The target is integrase from Mycobacterium kansasii.

Target sequence: MNTVNRVRITRARAKRLGLTFTQRGTVYTLRDADDITLAVGPLATVDAYLIGRMQPKRPGPRPTTHAPEAWRRDVDDYLICLAAGGQRKSTIRLRRANLCVAARGLGCPPGEVTAEQLVNWLGKQQHLSQEARKSYRTTLRGFFVWLYEMGRVPLYIGDALPVVRVPKAPPRPASDEA

Starting minibinder: SVEERIEALRREDRRVHRRYLRTFRRLMRVVNAPDRGSPAGVARAERLRRRLRRYRARARALFAELQAAYQEFADSQ

A model of the two together, with the target as the first chain:
Amino acid sequence: MNTVNRVRITRARAKRLGLTFTQRGTVYTLRDADDITLAVGPLATVDAYLIGRMQPKRPGPRPTTHAPEAWRRDVDDYLICLAAGGQRKSTIRLRRANLCVAARGLGCPPGEVTAEQLVNWLGKQQHLSQEARKSYRTTLRGFFVWLYEMGRVPLYIGDALPVVRVPKAPPRPASDEA
Amino acid sequence: SVEERIEALRREDRRVHRRYLRTFRRLMRVVNAPDRGSPAGVARAERLRRRLRRYRARARALFAELQAAYQEFADSQ
């Protein structure tokens, strides 16, 4: 979807919620009826805010209790955003489970995770089926992209996952067993 | 202006992100190479890791500057 279409959709969402959406250059601002700034930044920041404000037809996801403390708020906010965007309950449960497992395995706050740590952790999941590994890759990429778009982390390291996940070189004898 | 500063910061942020990913991909080639365990291979990987740490530090600084600039912009409206 191109930027013109994304802006049109975002503006329509803001209008539907009774909010003021303005653009000045490349900076987008969202304000409520009392002129309180709700979001300011690139389009993705305002878009993510609006998706999270959309009223779901059913109760939001339950709080995440099986992740390290440093991850819980970010995971919960992300899952609420997915629910507001229309994701199924089963998908949200799967994303939560994947994030909880990855968070425990990575062992540091989301903002401290490096591309090397992320790729190495995923590569160590050799006991998982290809479907499960793909599910973790999809979850982690989406989460870290969202964290960056929401201004919660300084790097969008999720883009490292698809490029380095599957080596192209032919198999070689394991040197550490020689 | 605040807007011009935001634009300049965003350009630098995109540049830092591209360099971070490129350097990371180079690191992955080095740590998967046949000579990865040699003194030269280890040293090469460590140089790349140091560069990645510097790019990350730069990204953090830009992140803080952008947040401040966005707040200044919002306050001026």

All structures here are models, and the effects on binding are predicted from them, not measured.

## Candidate 1: L21M and F24V

On the binder's first helix, L21 touches target A160, while F24 covers target A115, E116, V119 and A160. Once L21M and F24V are introduced, the predicted interaction strengthens. V24 keeps only A115, but M21 spreads over target I157, D159 and A160, and binder L27 and M28 pick up E116 and V119. The helix may settle more comfortably, though neither swap can be credited alone. This becomes the template for further swaps.

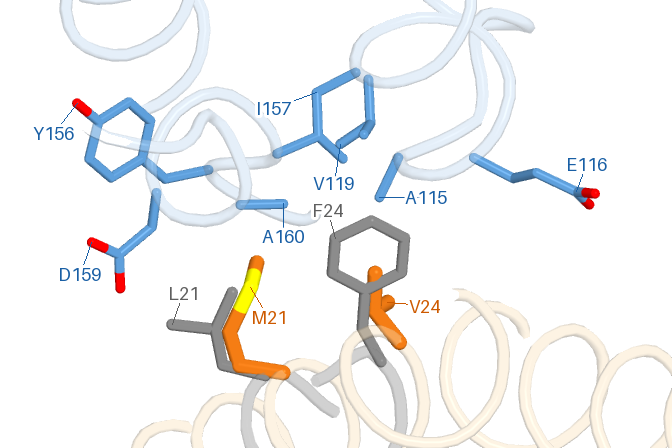
L21M and F24V near target A115, V119 and A160, with old side chains gray, new ones orange and target residues blue. Throughout, dashed lines are the polar contacts of just the one model drawn; the text follows the consensus of the predictions, so the two can differ.

## Candidate 2: H17A and M21L

Binder H17 leans on target Y156 and hydrogen-bonds to D159, which binder M21 also touches. All told, the H17A/M21L variant is predicted to bind far more weakly. A17 only grazes Y156, and L21 trades target I157 for Y156. Losing the histidine's hydrogen bond probably contributes.

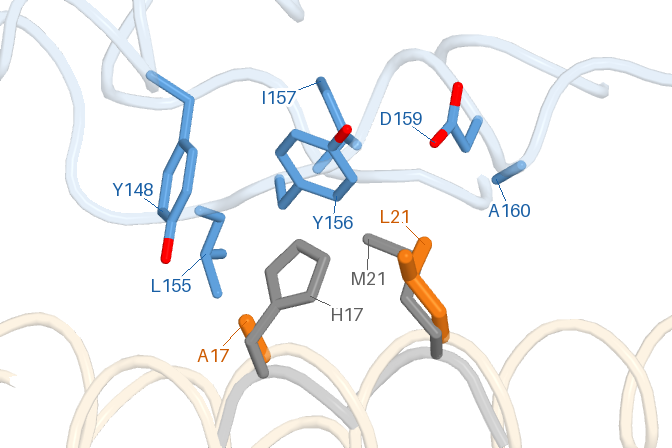
H17A and M21L beside target Y156, I157 and D159.

## Candidate 3: H17A

As for H17A alone, which removes the ring touching target Y156 and D159, the binder ends up binding worse in the model. The alanine merely brushes target L155, and binder M21 loses target I157. Apparently nothing replaces the histidine's contacts.

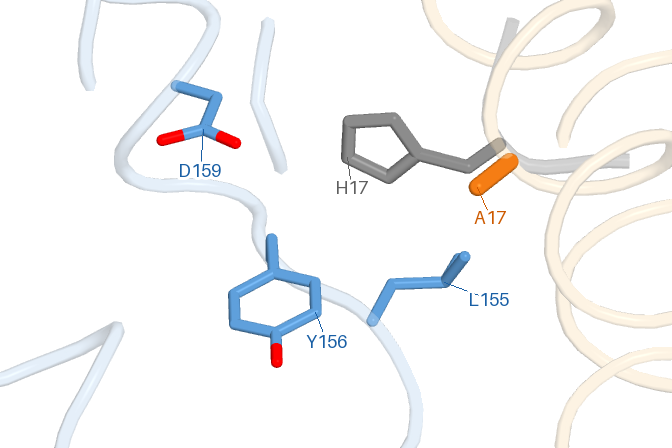
H17A with target L155, Y156 and D159.

## Candidate 4: A59M and F73T

On the second helix, A59 sits against target P154 and L155, and F73 against target R24 and V27. Our model suggests that A59M with F73T severely hinders recognition. No reliable pose emerges, so contacts cannot tell us why.

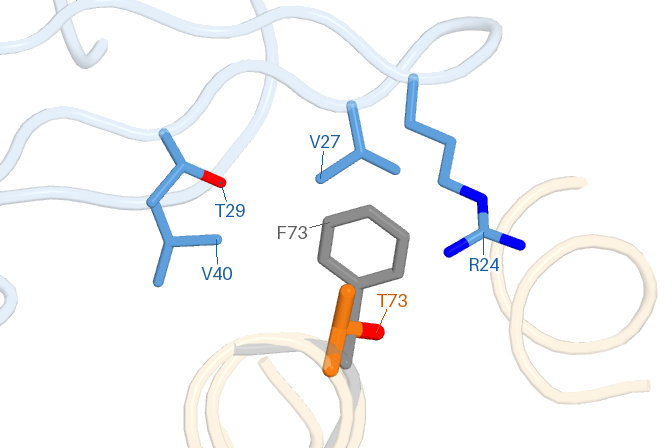
F73T, overlaid on the template's pose, near target R24 and V27.

## Candidate 5: R60E and A74L

Binder R60 touches target P154; A74 touches target V40 and makes a backbone hydrogen bond with target R31. With R60E and A74L, predicted binding roughly stays put. E60 retains P154, suggesting that contact needs no positive charge. L74 adds target T37 but loses the hydrogen bond. Neither swap is kept.

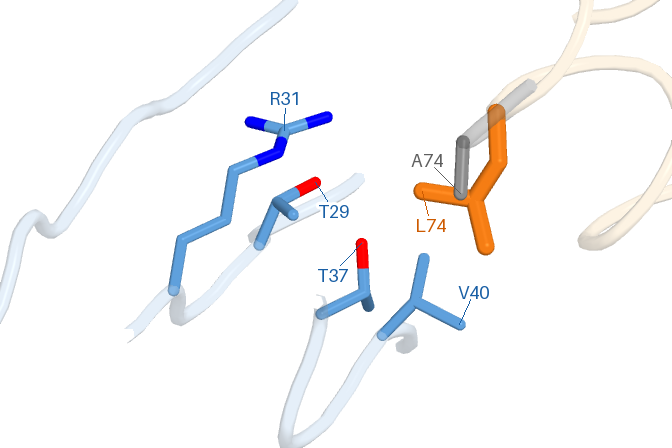
A74L among target R31, T37 and V40.

## Candidate 6: A59Q

A59Q enlarges the small side chain facing target P154 and L155. Once it is introduced, the modelled interaction weakens sharply. Q59 holds only L155, which binder Y20 no longer reaches. The glutamine seems hard to accommodate in this template.

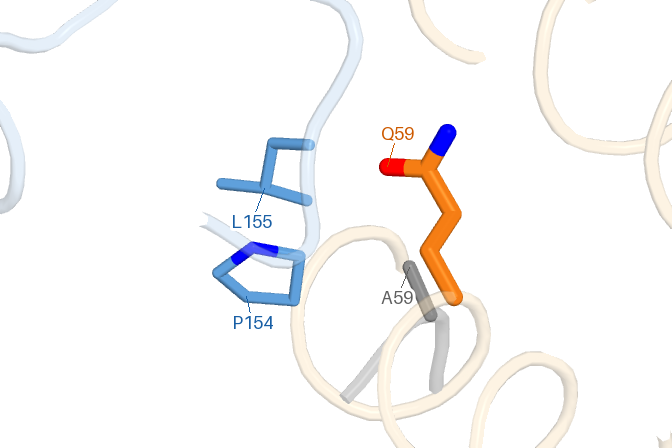
A59Q against target P154 and L155.

## Candidate 7: H17F and L27D

Binder H17 engages target Y156 and D159, and L27 rests on target E116. All told, the H17F/L27D variant is expected to bind far more weakly, and cannot be placed with confidence. Phenylalanine cannot supply histidine's hydrogen bond and aspartate might repel E116, but both explanations are conjecture.

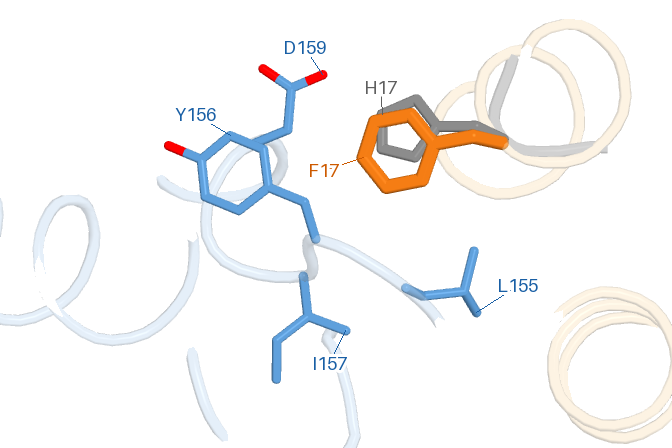
H17F, overlaid on the template's pose, near target Y156 and D159.

## Candidate 8: H17A and A59Q

H17A trims the residue at target Y156 and D159, while A59Q extends the one at target P154 and L155. With both, the binder ends up binding better in the prediction, although each hurt alone. Q59 now hydrogen-bonds to the backbone of Y156, and binder A17 and M21 both nestle against that tyrosine. Removing the histidine plausibly gives the glutamine room to reach the backbone. This is the new template.

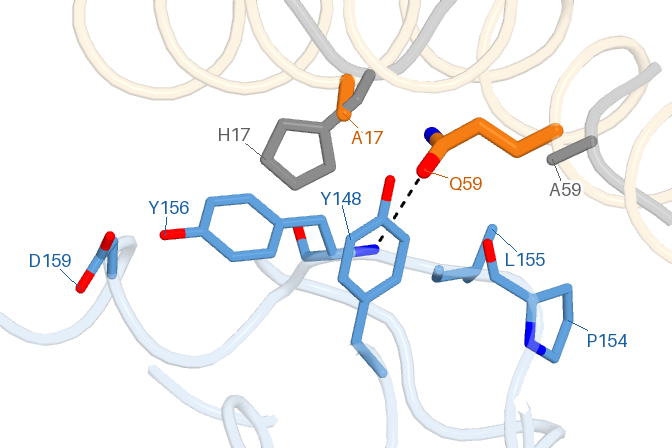
H17A and A59Q around target L155, Y156 and D159.

## Candidate 9: V24F

Binder V24 touches only target A115. Our model suggests that restoring the ring with V24F hinders recognition. F24 regains target E116, V119 and A160, but binder A17, M21 and Q59 all lose their hold on target Y156. Bulk here probably prevents the close fit next door.

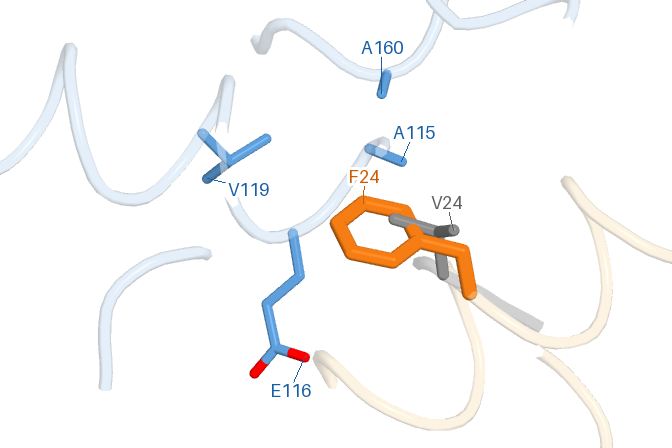
V24F facing target A115, E116, V119 and A160.

## Candidate 10: F63L and Q77E

Binder F63 lies along the target loop from G151 to P154, and the terminal Q77 touches target R31. With F63L and Q77E, predicted binding goes down. The binder adopts a different pose, with L63 at target Y148 and E77 salt-bridged to R31. The ring may help position the binder, though its effect is not isolated.

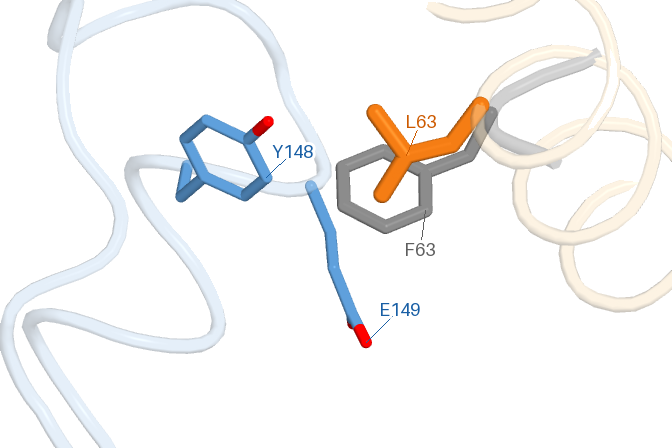
F63L near target Y148 and E149, with the old binder overlaid on the new pose.

## Candidate 11: E7A and A74L

Binder E7 meets target T26, and A74 meets target V40. Once E7A and A74L are introduced, the computed interaction weakens greatly. A7 loses steady contact, L74 adds target T37, and the pose shifts, breaking the salt bridge from binder R49 to target E116. Leucine might lever the binder aside, but it was tolerated in candidate 5, so any such effect depends on context.

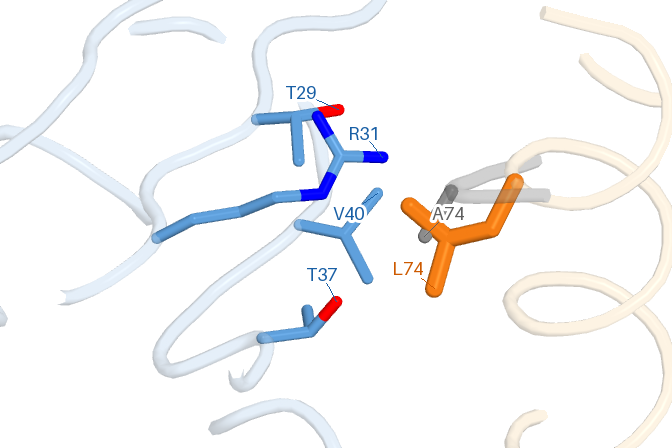
A74L near target T37 and V40, with the old binder overlaid on the new pose.

## Candidate 12: R56E

R56E reverses the charge of a second-helix residue lying against target T114 and L155. All told, this variant is predicted to bind more strongly, and it becomes the template. E56 keeps both neighbours, while binder L27 and R49 gain packing against target E116. The local contacts don't explain the gain; a subtle change in seating or electrostatics might.

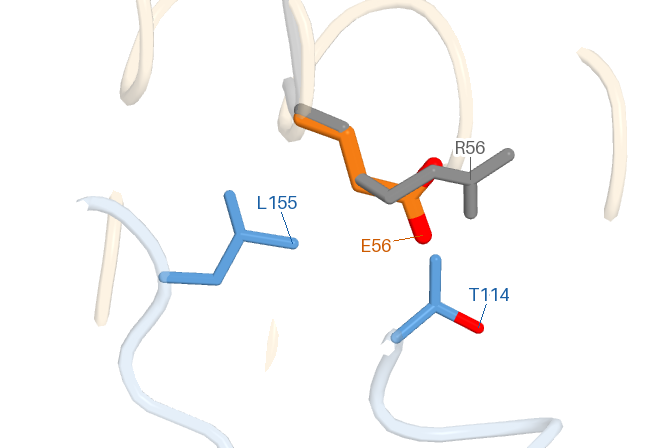
R56E beside target T114 and L155.

## Candidate 13: E56S and R60L

Binder E56 touches target T114 and L155; R60 spans target P154 and L155. As for E56S with R60L, the binder ends up binding far worse in the model. S56 keeps only L155, L60 only P154, and binder A17 and Q59 lose their links to target Y156. The longer side chains may brace this loop.

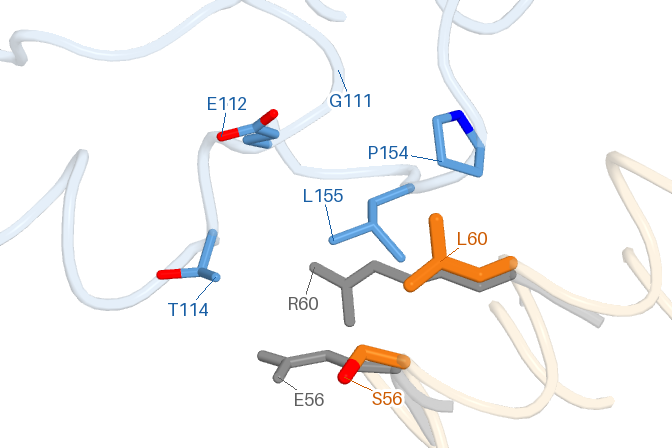
E56S and R60L near target T114, P154 and L155.

## Candidate 14: E56A and R60A

E56A and R60A put methyl groups at those same positions facing target T114, P154 and L155. Our model suggests that they strongly hinder recognition. A56 loses T114, A60 scarcely reaches P154, and the same links to target Y156 disappear, consistent with the bracing idea.

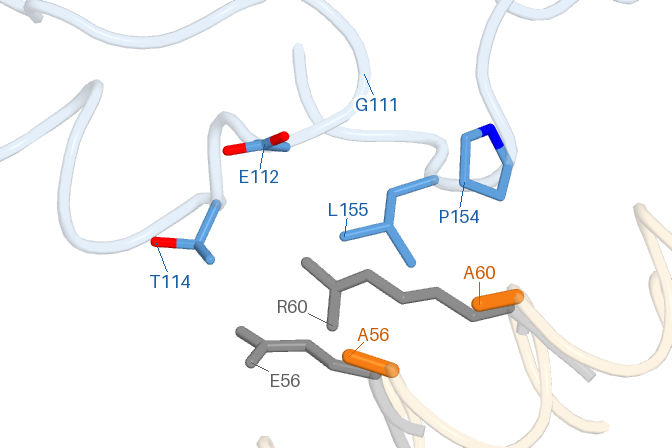
E56A and R60A near target T114, P154 and L155.

## Candidate 15: R14V

Binder R14, on the first helix, only skims target Y148. With R14V, predicted binding essentially stays put. Valine makes no lasting contact, so the position looks peripheral. The template is unchanged.

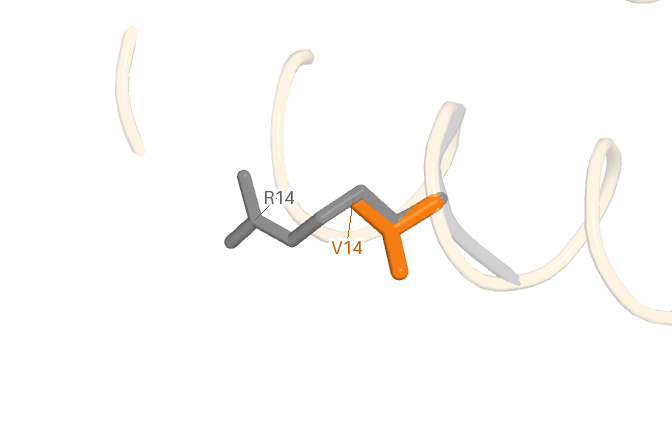
R14V, with no target residue close enough to draw.

## Candidate 16: E56L and Q59F

Binder E56 and Q59 both touch target L155, with E56 also at target T114 and Q59 bonded to the target's Y156 backbone. Once E56L and Q59F are introduced, the predicted interaction weakens drastically. There is no trustworthy pose to inspect, but phenylalanine cannot make that hydrogen bond and may crowd the loop.

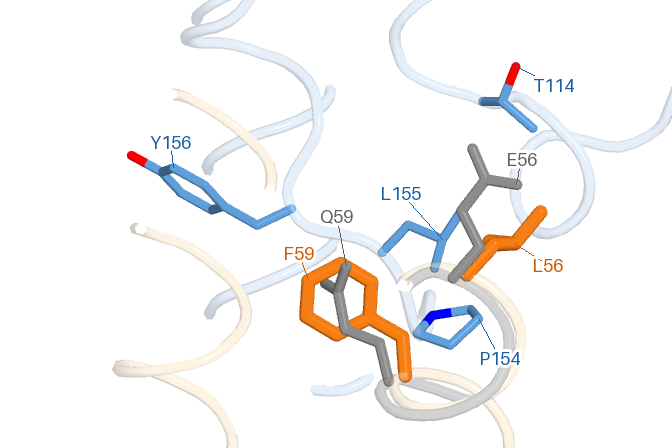
E56L and Q59F, overlaid on the template's pose, near target T114, L155 and Y156.

## Candidate 17: E7A and F73A

Binder E7 contacts target T26, and F73 covers target R24 and V27. All told, the E7A/F73A variant is expected to bind about the same, and is not kept. Neither alanine holds a steady contact, while binder D13 gains packing with target Y148. Both original side chains seem dispensable here.

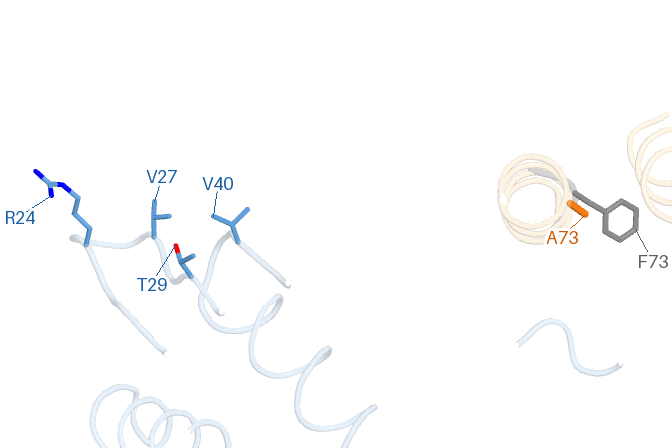
F73A opposite target R24 and V27.

## Candidate 18: E56A and F73L

E56A shortens the side chain at target T114 and L155, and F73L replaces the ring at target R24 and V27. With this pair, the binder ends up with worse predicted binding. A56 again loses T114; L73 touches target V27 and V40, which binder Y70 gives up. Since F73 appeared dispensable, E56A is the likelier cause, though leucine may also displace Y70.

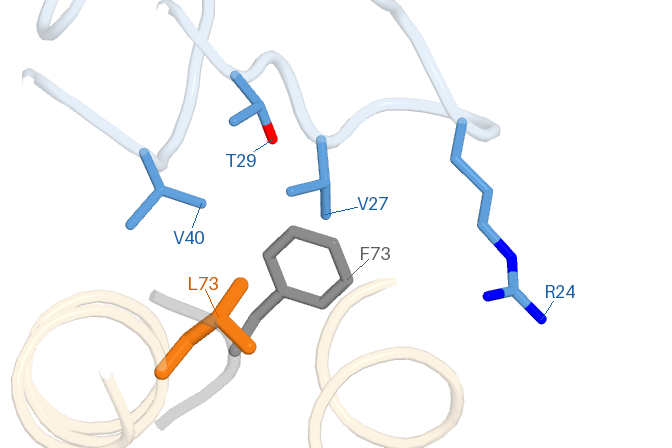
F73L near target R24, V27 and V40.

## What the target wants

The best design is candidate 12, which carries H17A, L21M, F24V, R56E and A59Q. Its interface is confidently modelled, and it is predicted to bind far better than the start.

Final sequence: SVEERIEALRREDRRVARRYMRTVRRLMRVVNAPDRGSPAGVARAERLRRRLRRYEARQRALFAELQAAYQEFADSQ

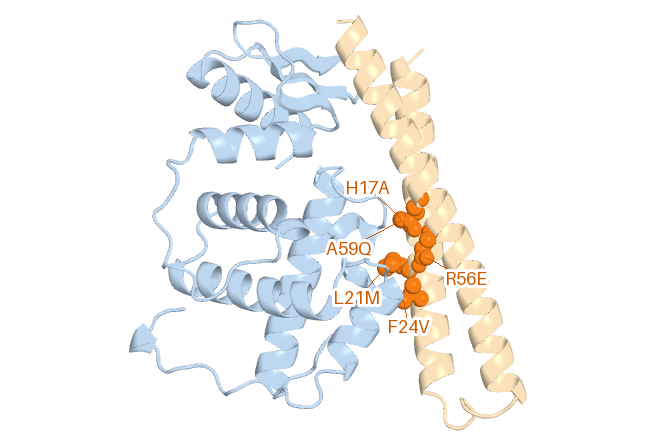
The final complex, with the target pale blue, the binder pale orange and changed side chains as orange spheres.

Above all, the predictions favor a close fit to target P154, L155 and Y156. Binder Q59 supplies a backbone hydrogen bond there, but helps only when paired with the small A17. Glutamate at binder position 56 outperforms arginine, and long side chains at 56 and 60 appear to support the fit. Nearby, the predictions favor flexible M21 with compact V24 on the binder, facing target A160 and A115. Binder F63 is probably worth keeping along the target's G151–P154 loop, whereas binder positions 7, 14 and 73 look more forgiving.

On the binder, the models argue against phenylalanine at 24, shortening 56 and 60 together, and making either H17A or A59Q without the other. Large hydrophobic residues at 17 or 59 also fare badly, though they appear only alongside other swaps.